Minibinder substitutions against a Clostridium CBM96 protein

The target was a carbohydrate-binding module family 96 domain-containing protein from Clostridium.

Target sequence: MKLISVYPSSISVISRRFNEENFYENKYLPVGNVTGNDSNVFRTLMMFDIKDKVLGTYNIKSASLNFCVEKNIYNSKKISGNKIFLNENKKEYNPLSVNWNNAPNFEYTGKFLIIESNKDQEFVSVDVFDIVKKWIDYYENNYGLTLTGIEDIENCISIFSYSRNRNKPYLSLEVE

Starting binder: MSEMHEALSKKGLLDDYDEVVDGGPDLDLMMELTDAAATVAQSDDEDEIEAAVEKARELIAQR

Modelled complex:
């Protein structure tokens, strides 16, 4: 039984306030809401090329999506921690030009993370086996994920690291 | 007002913080300032808070 790491083929960030801006592979990956004088909602999109990593080889036994949390901010008077929802994209998009106005529609997967800590560089993980299994069975339907946070409470934001490959989000696949 | 906004106000940083996070599409600057602001609000180490205040002022000056 082997572990395989699959890194995103692309990561893009979109902003509701800067709705025509593309943020391709930035140092920081925000999810949630940063509030200055007005609300700014951020979502992070990521794609994974699974086909080349597992073609012709393996039964998948487990799959997890792994992140490094750089900073986690929430309004402790209103909630006990941030929630990060995993949403499956339903159509193809161009990571070099995606923005809030042209982003793919998505569907909530039922998977989420709760992040209650404010420790620097905490690694978190979420089970995504059913999602990855479907992508392996139906390669043409793999349009990646959109991560969303709490968007209606001021300054509830999780910032994930993308500054170096070892801090980059990745899938950990257990194969046999 | 969030706990972070209150902490920034006490340090005289809130108006400048608001201008950066509202103002431009420099995502990396915005996130670095938000990280420093969170440290100002959440740290219990006064030396760490002072370093974060100085970092925040430096980032604000870059805009």
């Amino acid at each position: 039984m082997k572990l395989i790491s699959v890194y995103p083929s692309s990561i893009s960030v979109i902003s509701r306030r800067f709705n025509e801006e593309n943020f391709y592979e930035n140092k920081y990956l925000p999810v949630g809401n940063v509030t200055g004088n007005d609300s700014n909602v951020f979502r992070t999109l990521m794609m994974f090329d699974i086909k080349d990593k597992v073609l012709g080889t393996y039964n998948i036994k487990s799959a997890s999506l792994n992140f490094c949390v750089e900073k986690n901010i929430y309004n402790s008077k209103k909630i006990s921690g941030n929630k990060i929802f995993l949403n499956e994209n339903k159509k193809e998009y161009n990571p070099l030009s995606v923005n809030w106005n042209n982003a793919p529609n998505f569907e909530y997967t039922g998977k989420f993370l709760i992040i209650e800590s404010n420790k620097d560089q905490e690694f978190v993980s979420v089970d995504v086996f059913d999602i990855v299994k479907k992508w392996i069975d139906y390669y043409e339907n793999n349009y990646g994920l959109t991560l969303t946070g709490i968007e209606d409470i001021e300054n509830c934001i999780s910032i994930f690291s993308y500054s170096r490959n070892r801090n980059k989000p990745y899938l950990s696949l257990e194969v046999e | 007002m969030s706990e972070m906004h209150e902490a920034l106000s006490k340090k005289g940083l809130l108006d400048d913080y608001d201008e950066v996070v509202d103002g431009g599409p420099d995502l990396d600057l915005m996130m670095e300032l938000t990280d420093a602001a969170a440290t100002v609000a959440q740290s219990d180490d006064e030396d760490e808070i002072e370093a974060a205040v100085e970092k925040a002022r430096e980032l604000i000056a870059q805009r």

Every structure here was computed, and every outcome rests on a predicted interface rather than a measured affinity.

The first candidate made D18->E and L27->Y in the starting binder, which served as the baseline. D18 lay against target G36 and N37, while L27, early in the third helix, nestled among target V13, F23, N26, P30 and F42. Predicted affinity fell relative to the baseline. E18 kept only N37, and Y27 no longer reached V13. Tyrosine may have been too bulky for this largely hydrophobic pocket, though either substitution could have been responsible.

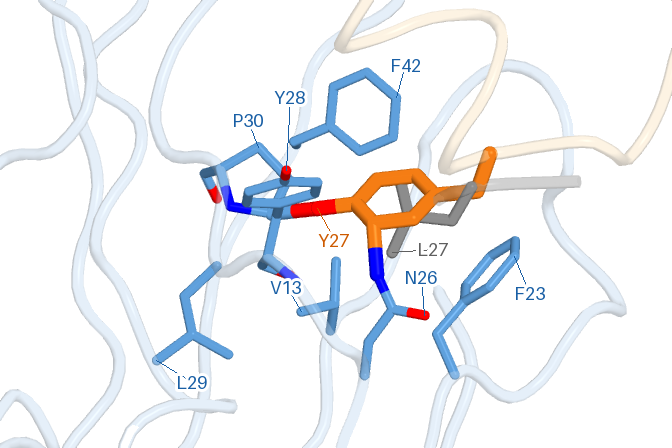
L27->Y near target V13, F23, P30 and F42, with the old side chain gray, the new one orange and target residues blue. These views use one predicted model apiece and draw its polar contacts as dashes; the text follows the consensus of the predictions, so the two can differ.

L27->P, on its own, replaced the same pocket-filling leucine. The mutant was expected to bind less avidly than the baseline. P27 touched only target F23, suggesting that in this setting the short ring left much of the pocket empty.

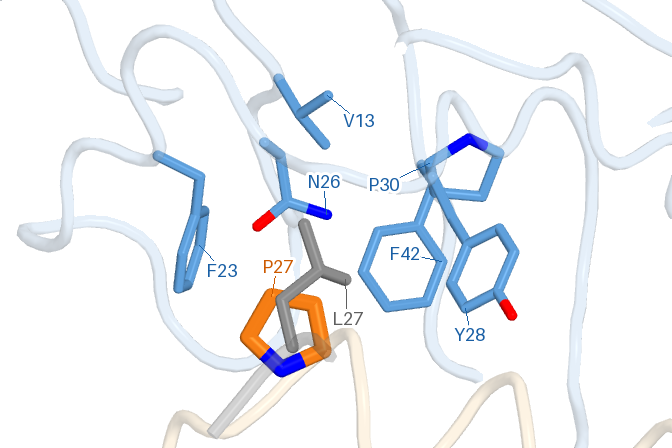
L27->P near target F23, N26, P30 and F42.

M30->W changed a third-helix residue that rested on target F18 and F42. The substitution seemed to hurt modelled binding. W30 kept F42 but traded F18 for target V34, and binder D28 lost its hydrogen bond to target N26. The large, rigid indole probably fitted this aromatic patch less well than an aliphatic chain.

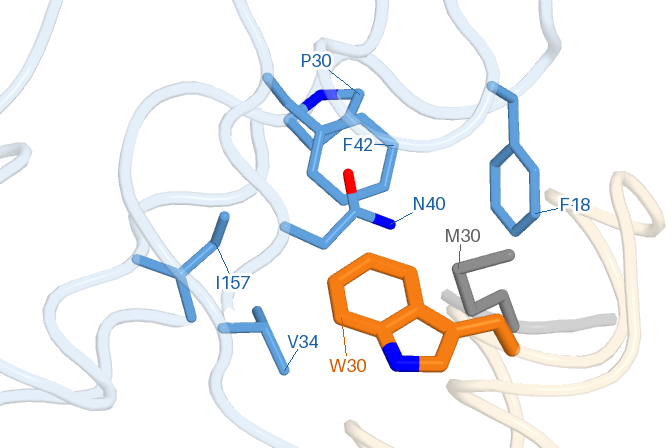
M30->W near target F18, V34 and F42.

Y17->H and D22->E both lay in the second helix. Y17 grazed target V34, T35 and N155, while D22 touched target R17, G36 and N37, hydrogen-bonding to R17 and N37. The computed interface bound worse. The binder shifted, and neither new residue held a steady contact. Aspartate's short reach may have suited the N37 loop, but its role could not be separated from the tyrosine's.

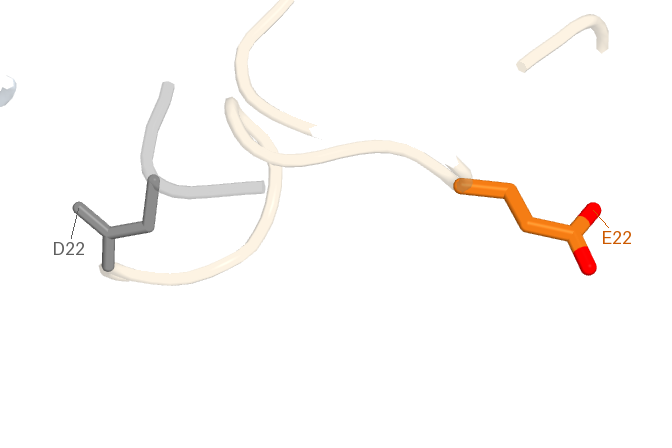
D22->E with the old binder laid onto the new pose and no target residue near enough to draw.

The next candidate paired Y17->D with D18->E, replacing the light contacts with target V34, T35 and N155 and the packing against target G36 and N37. Predicted affinity fell sharply, and no reliable binding arrangement emerged. Removing an aromatic ring while adding charge to an already acidic helix may have unsettled this side of the interface.

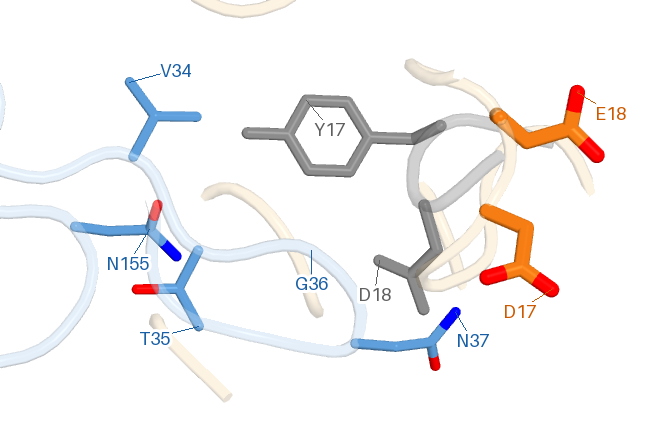
Y17->D and D18->E laid onto the baseline pose near target V34, T35, G36, N37 and N155.

E3->G and L27->S altered a first-helix glutamate that brushed target K77 and the leucine beside target F23, P30 and F42. This mutant was predicted to bind far less avidly, and it could not be placed with confidence. A small polar serine would cover little of the hydrophobic pocket, although glycine could also have weakened the first helix.

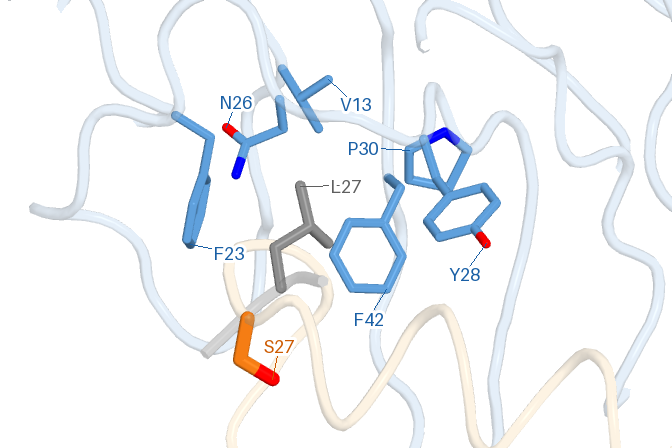
L27->S laid onto the baseline pose near target V13, F23, P30 and F42.

H5->R came with V21->D. H5 hydrogen-bonded to target N155 and the T35 backbone, and V21 leaned on target V34. The pair appeared to hurt predicted binding. R5 found no stable partner. D21 gained a salt bridge to target R17 and a hydrogen bond to target N40, but neighbouring D22 lost R17. The new polar contacts apparently did not make up for those given up.

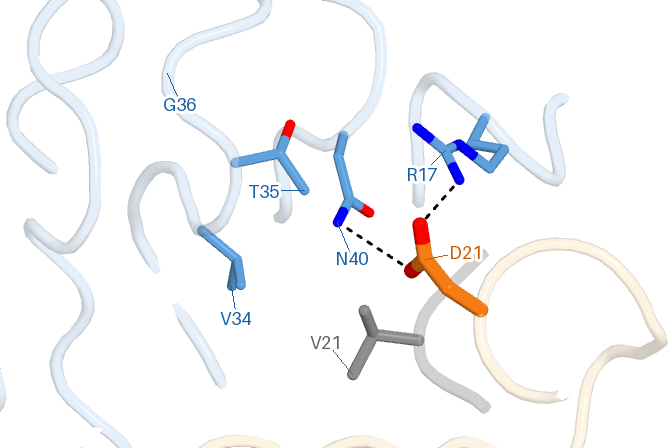
V21->D near target R17, V34 and N40.

M1->H and V21->N changed the terminal methionine, which skimmed target E154, and the valine against target V34. The modelled interface bound less well. H1 still skimmed E154, while N21 made only glancing contact with target R17, F18, V34 and N40. Both polar replacements of V21 had thus lost its packing, hinting at a nonpolar preference, though neither was tested alone.

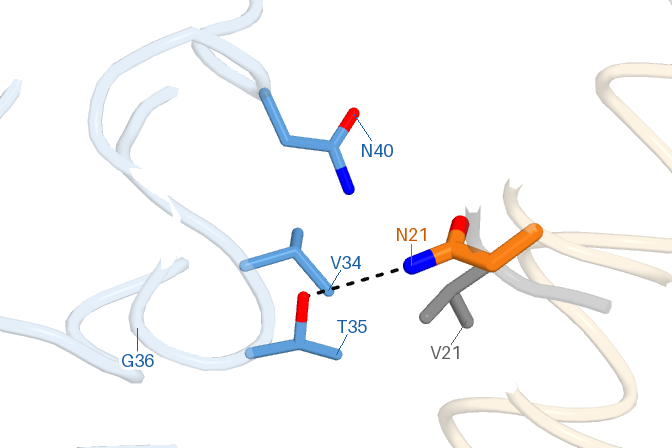
V21->N near target V34, G36 and N40.

D28->L replaced a third-helix aspartate that lay against target K27 and hydrogen-bonded to its backbone and to target N26. Computed affinity dropped steeply, leaving no dependable pose. Leucine's side chain cannot hydrogen-bond, and it probably sat badly against this polar rim of the pocket.

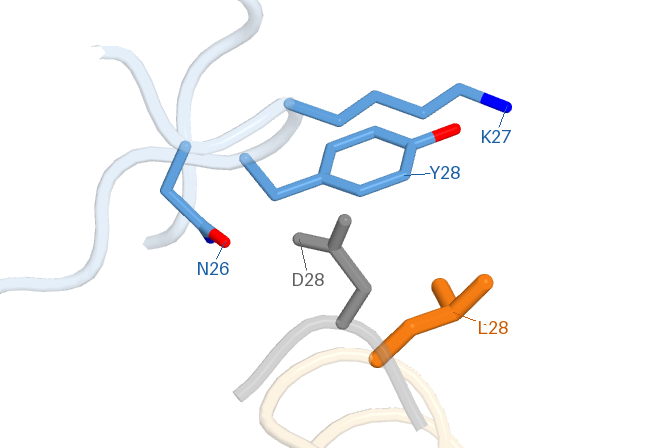
D28->L near target N26, K27 and Y28.

Y17->S removed the ring that grazed target V34, T35 and N155. The mutant was expected to bind less tightly than the baseline. S17 made no lasting contact, the binder moved, and its H5 and D18 lost contacts with target N155 and G36, respectively. Tyrosine's faint contacts hardly explained this, so it may have helped hold the binder's helices in position.

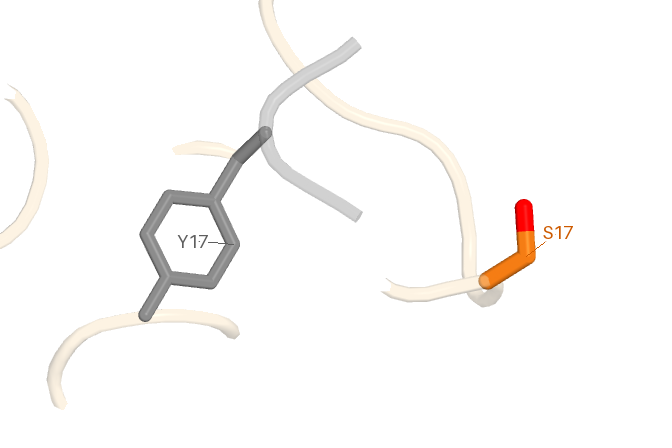
Y17->S with the old binder laid onto the new pose and no target residue near enough to draw.

L27->E exchanged the leucine that sat among target V13, F23, N26, P30 and F42. It seemed to hurt predicted binding severely, and no trustworthy complex formed. Burying a carboxylate among mostly nonpolar side chains would strip away its water with little in return.

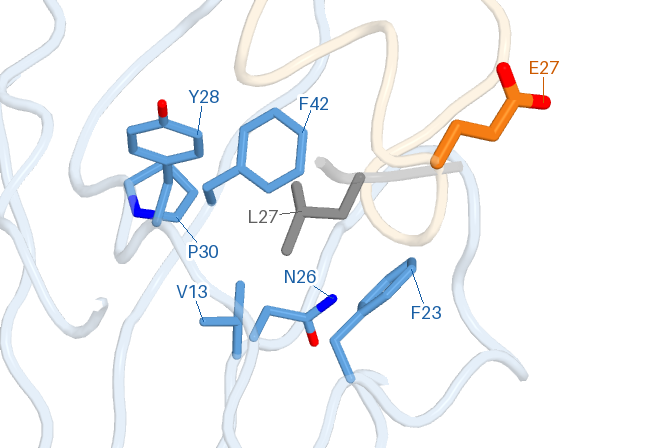
L27->E laid onto the baseline pose near target V13, F23, P30 and F42.

H5->Q was combined with M30->I. The histidine hydrogen-bonded to target T35 and N155, and the methionine rested on target F18 and F42. The interface was predicted to bind far better, and this candidate became the baseline. Q5 only brushed target T35, G36, E154 and N155, and I30 kept F18 alone, so the contacts did not explain the gain. Compact isoleucine may have seated the third helix better, but neither substitution was isolated.

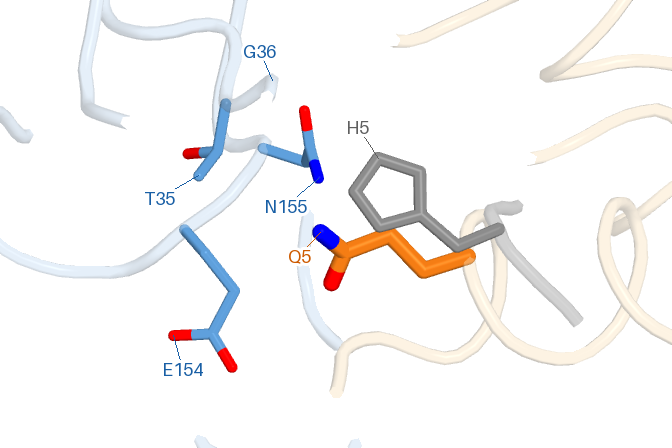
H5->Q near target T35, G36, E154 and N155.

M1->Q and D28->E were made on this new baseline, where M1 hydrogen-bonded through its backbone to target K77 and D28 hydrogen-bonded to target N26. Predicted affinity stayed about level, and neither was kept. Q1 added a backbone hydrogen bond to target E154, while E28 lost N26 and only skimmed target K27 and Y28. Position 28 may have needed polarity more than that particular bond, unless Q1 offset the loss.

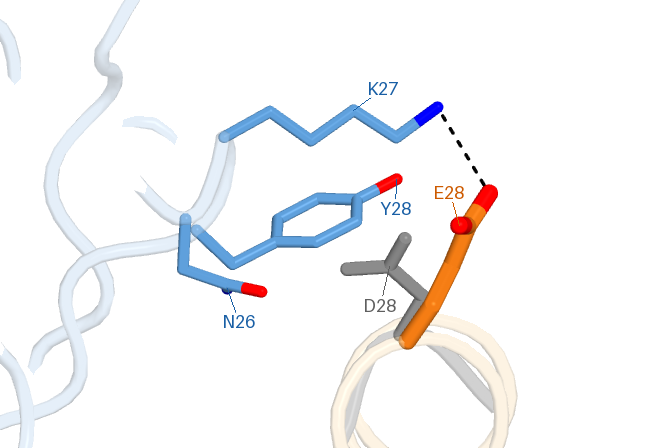
D28->E near target N26, K27 and Y28.

Q5->L and L27->R replaced the glutamine lying loosely by target T35, G36, E154 and N155 and the leucine in the pocket at target F23 and F42. The mutant was expected to bind much less avidly, with no credible pose. A long, charged arginine probably suited the pocket no better than glutamate had, although L5 may have contributed.

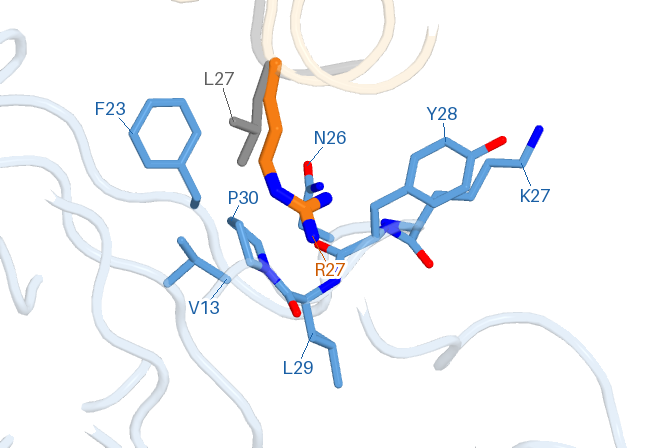
L27->R laid onto the baseline pose near target V13, F23, N26 and P30.

L27->P was then tried in the Q5 and I30 background, where leucine still touched target V13, F23, N26, P30 and F42. It appeared to hurt computed binding greatly. P27 reached only F23 and F42. Binder D28 gained contacts with target Y28, but binder D18 and D22 lost target G36, and D22 lost its bond to the target N37 backbone. With the preceding loop unchanged, proline may have pulled the second helix out of position.

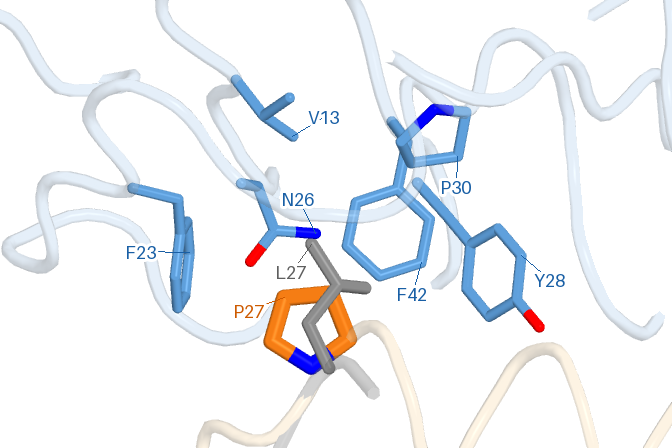
L27->P near target F23, N26, P30 and F42.

G24->V was paired with L27->P. The glycine, in the loop before the third helix, just brushed target F18, and the leucine filled the pocket at target F23 and F42. The modelled interface bound better, and both substitutions entered the baseline. P27 touched target F23, N26 and F42, and binder D28 gained packing and a backbone hydrogen bond at target Y28. V24 still only brushed F18, yet it was the sole difference from the previous candidate. It may have stiffened the loop into a shape that suited proline, though it was never tested with L27.

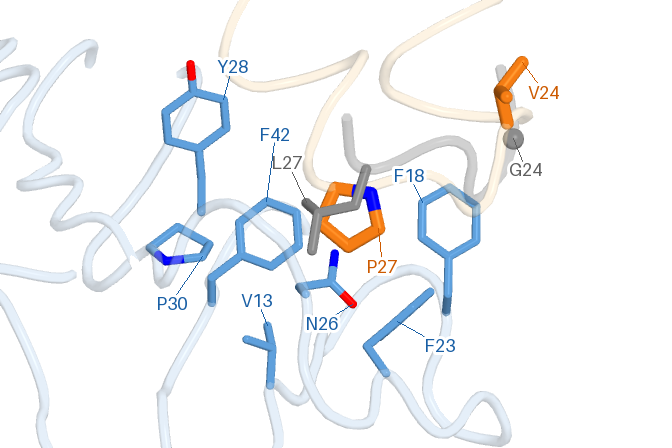
G24->V and L27->P near target F18, F23, N26 and F42.

D28->N changed an aspartate that now lay against target K27 and Y28 and hydrogen-bonded to target N26 and the Y28 backbone. Predicted affinity rose, and N28 joined the baseline. It kept both hydrogen bonds and the Y28 packing, while binder D18 and V21 gained contact with target G36. A neutral amide can donate as well as accept hydrogen bonds, and it is probably cheaper to bury than a carboxylate.

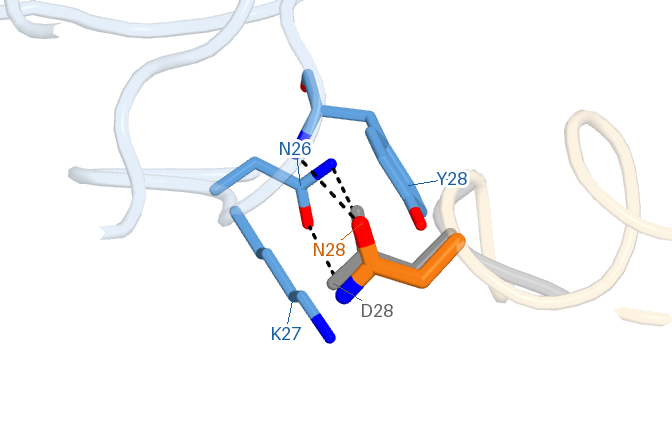
D28->N near target N26, K27 and Y28.

S2->N altered a residue near the binder's N-terminus that rested on target E154. The mutant was expected to bind about as well as the baseline and was not kept. N2 made the same contact, suggesting that either small polar residue served at this edge.

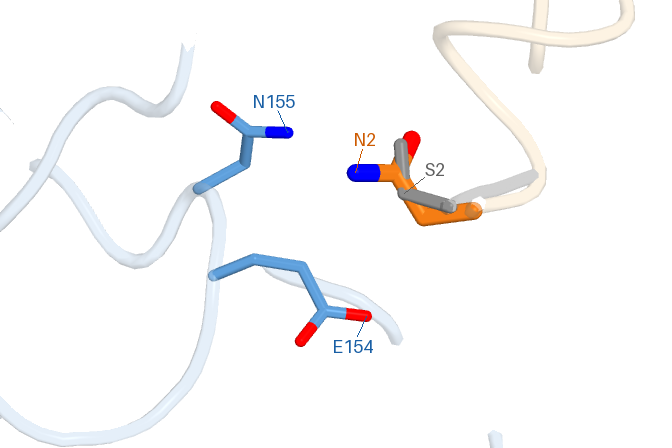
S2->N near target E154 and N155.

D22->S came with N28->S. D22 lay against target G36 and hydrogen-bonded to the side chain and backbone of target N37, while N28 hydrogen-bonded to target N26 and Y28. The pair seemed to hurt predicted binding and was dropped. S22 made only a backbone hydrogen bond to target R17, S28 lost the bond to the Y28 backbone, and binder D18 and V21 came away from target G36. Serine was probably too short at one or both positions.

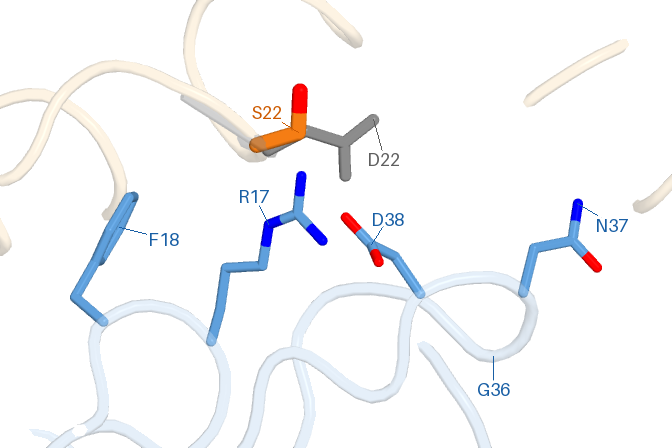
D22->S near target R17, G36 and N37.

The best design overall carried H5->Q, G24->V, L27->P, M30->I and D28->N. It was predicted to bind far better than the starting binder, with a confidently modelled interface.

Final binder: MSEMQEALSKKGLLDDYDEVVDGVPDPNLIMELTDAAATVAQSDDEDEIEAAVEKARELIAQR

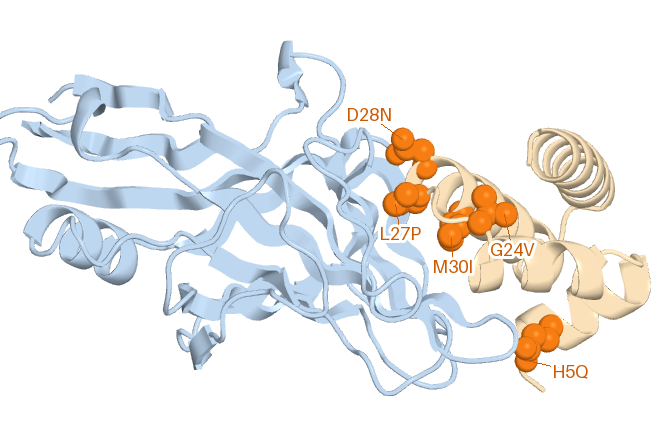
The final complex, with the target pale blue, the binder pale orange and side chains that differ from the start as orange spheres.

The predictions favored nonpolar side chains of modest size over the target's F18, F23, P30 and F42, supplied by binder P25, P27, I30 and M31. Position 27 took leucine, or proline only when V24 accompanied it, and candidates with serine or a charge there had no reliable pose. Tryptophan at 30 was disfavored. Position 28 needed a polar side chain against target N26 and Y28, with asparagine doing best and leucine worst.

Along the target's V34 to N37 stretch, the predictions favored keeping binder Y17, D18, V21 and D22, although only Y17 was tested alone. That meant an aromatic ring at 17, a small hydrophobic residue at 21 and short acidic side chains beside target G36 and N37. Q5 was favored together with I30, while positions 1 and 2 seemed tolerant. Binder M31 and the salt bridge from binder D35 to target K71 were present in both the starting and final models, but neither was varied.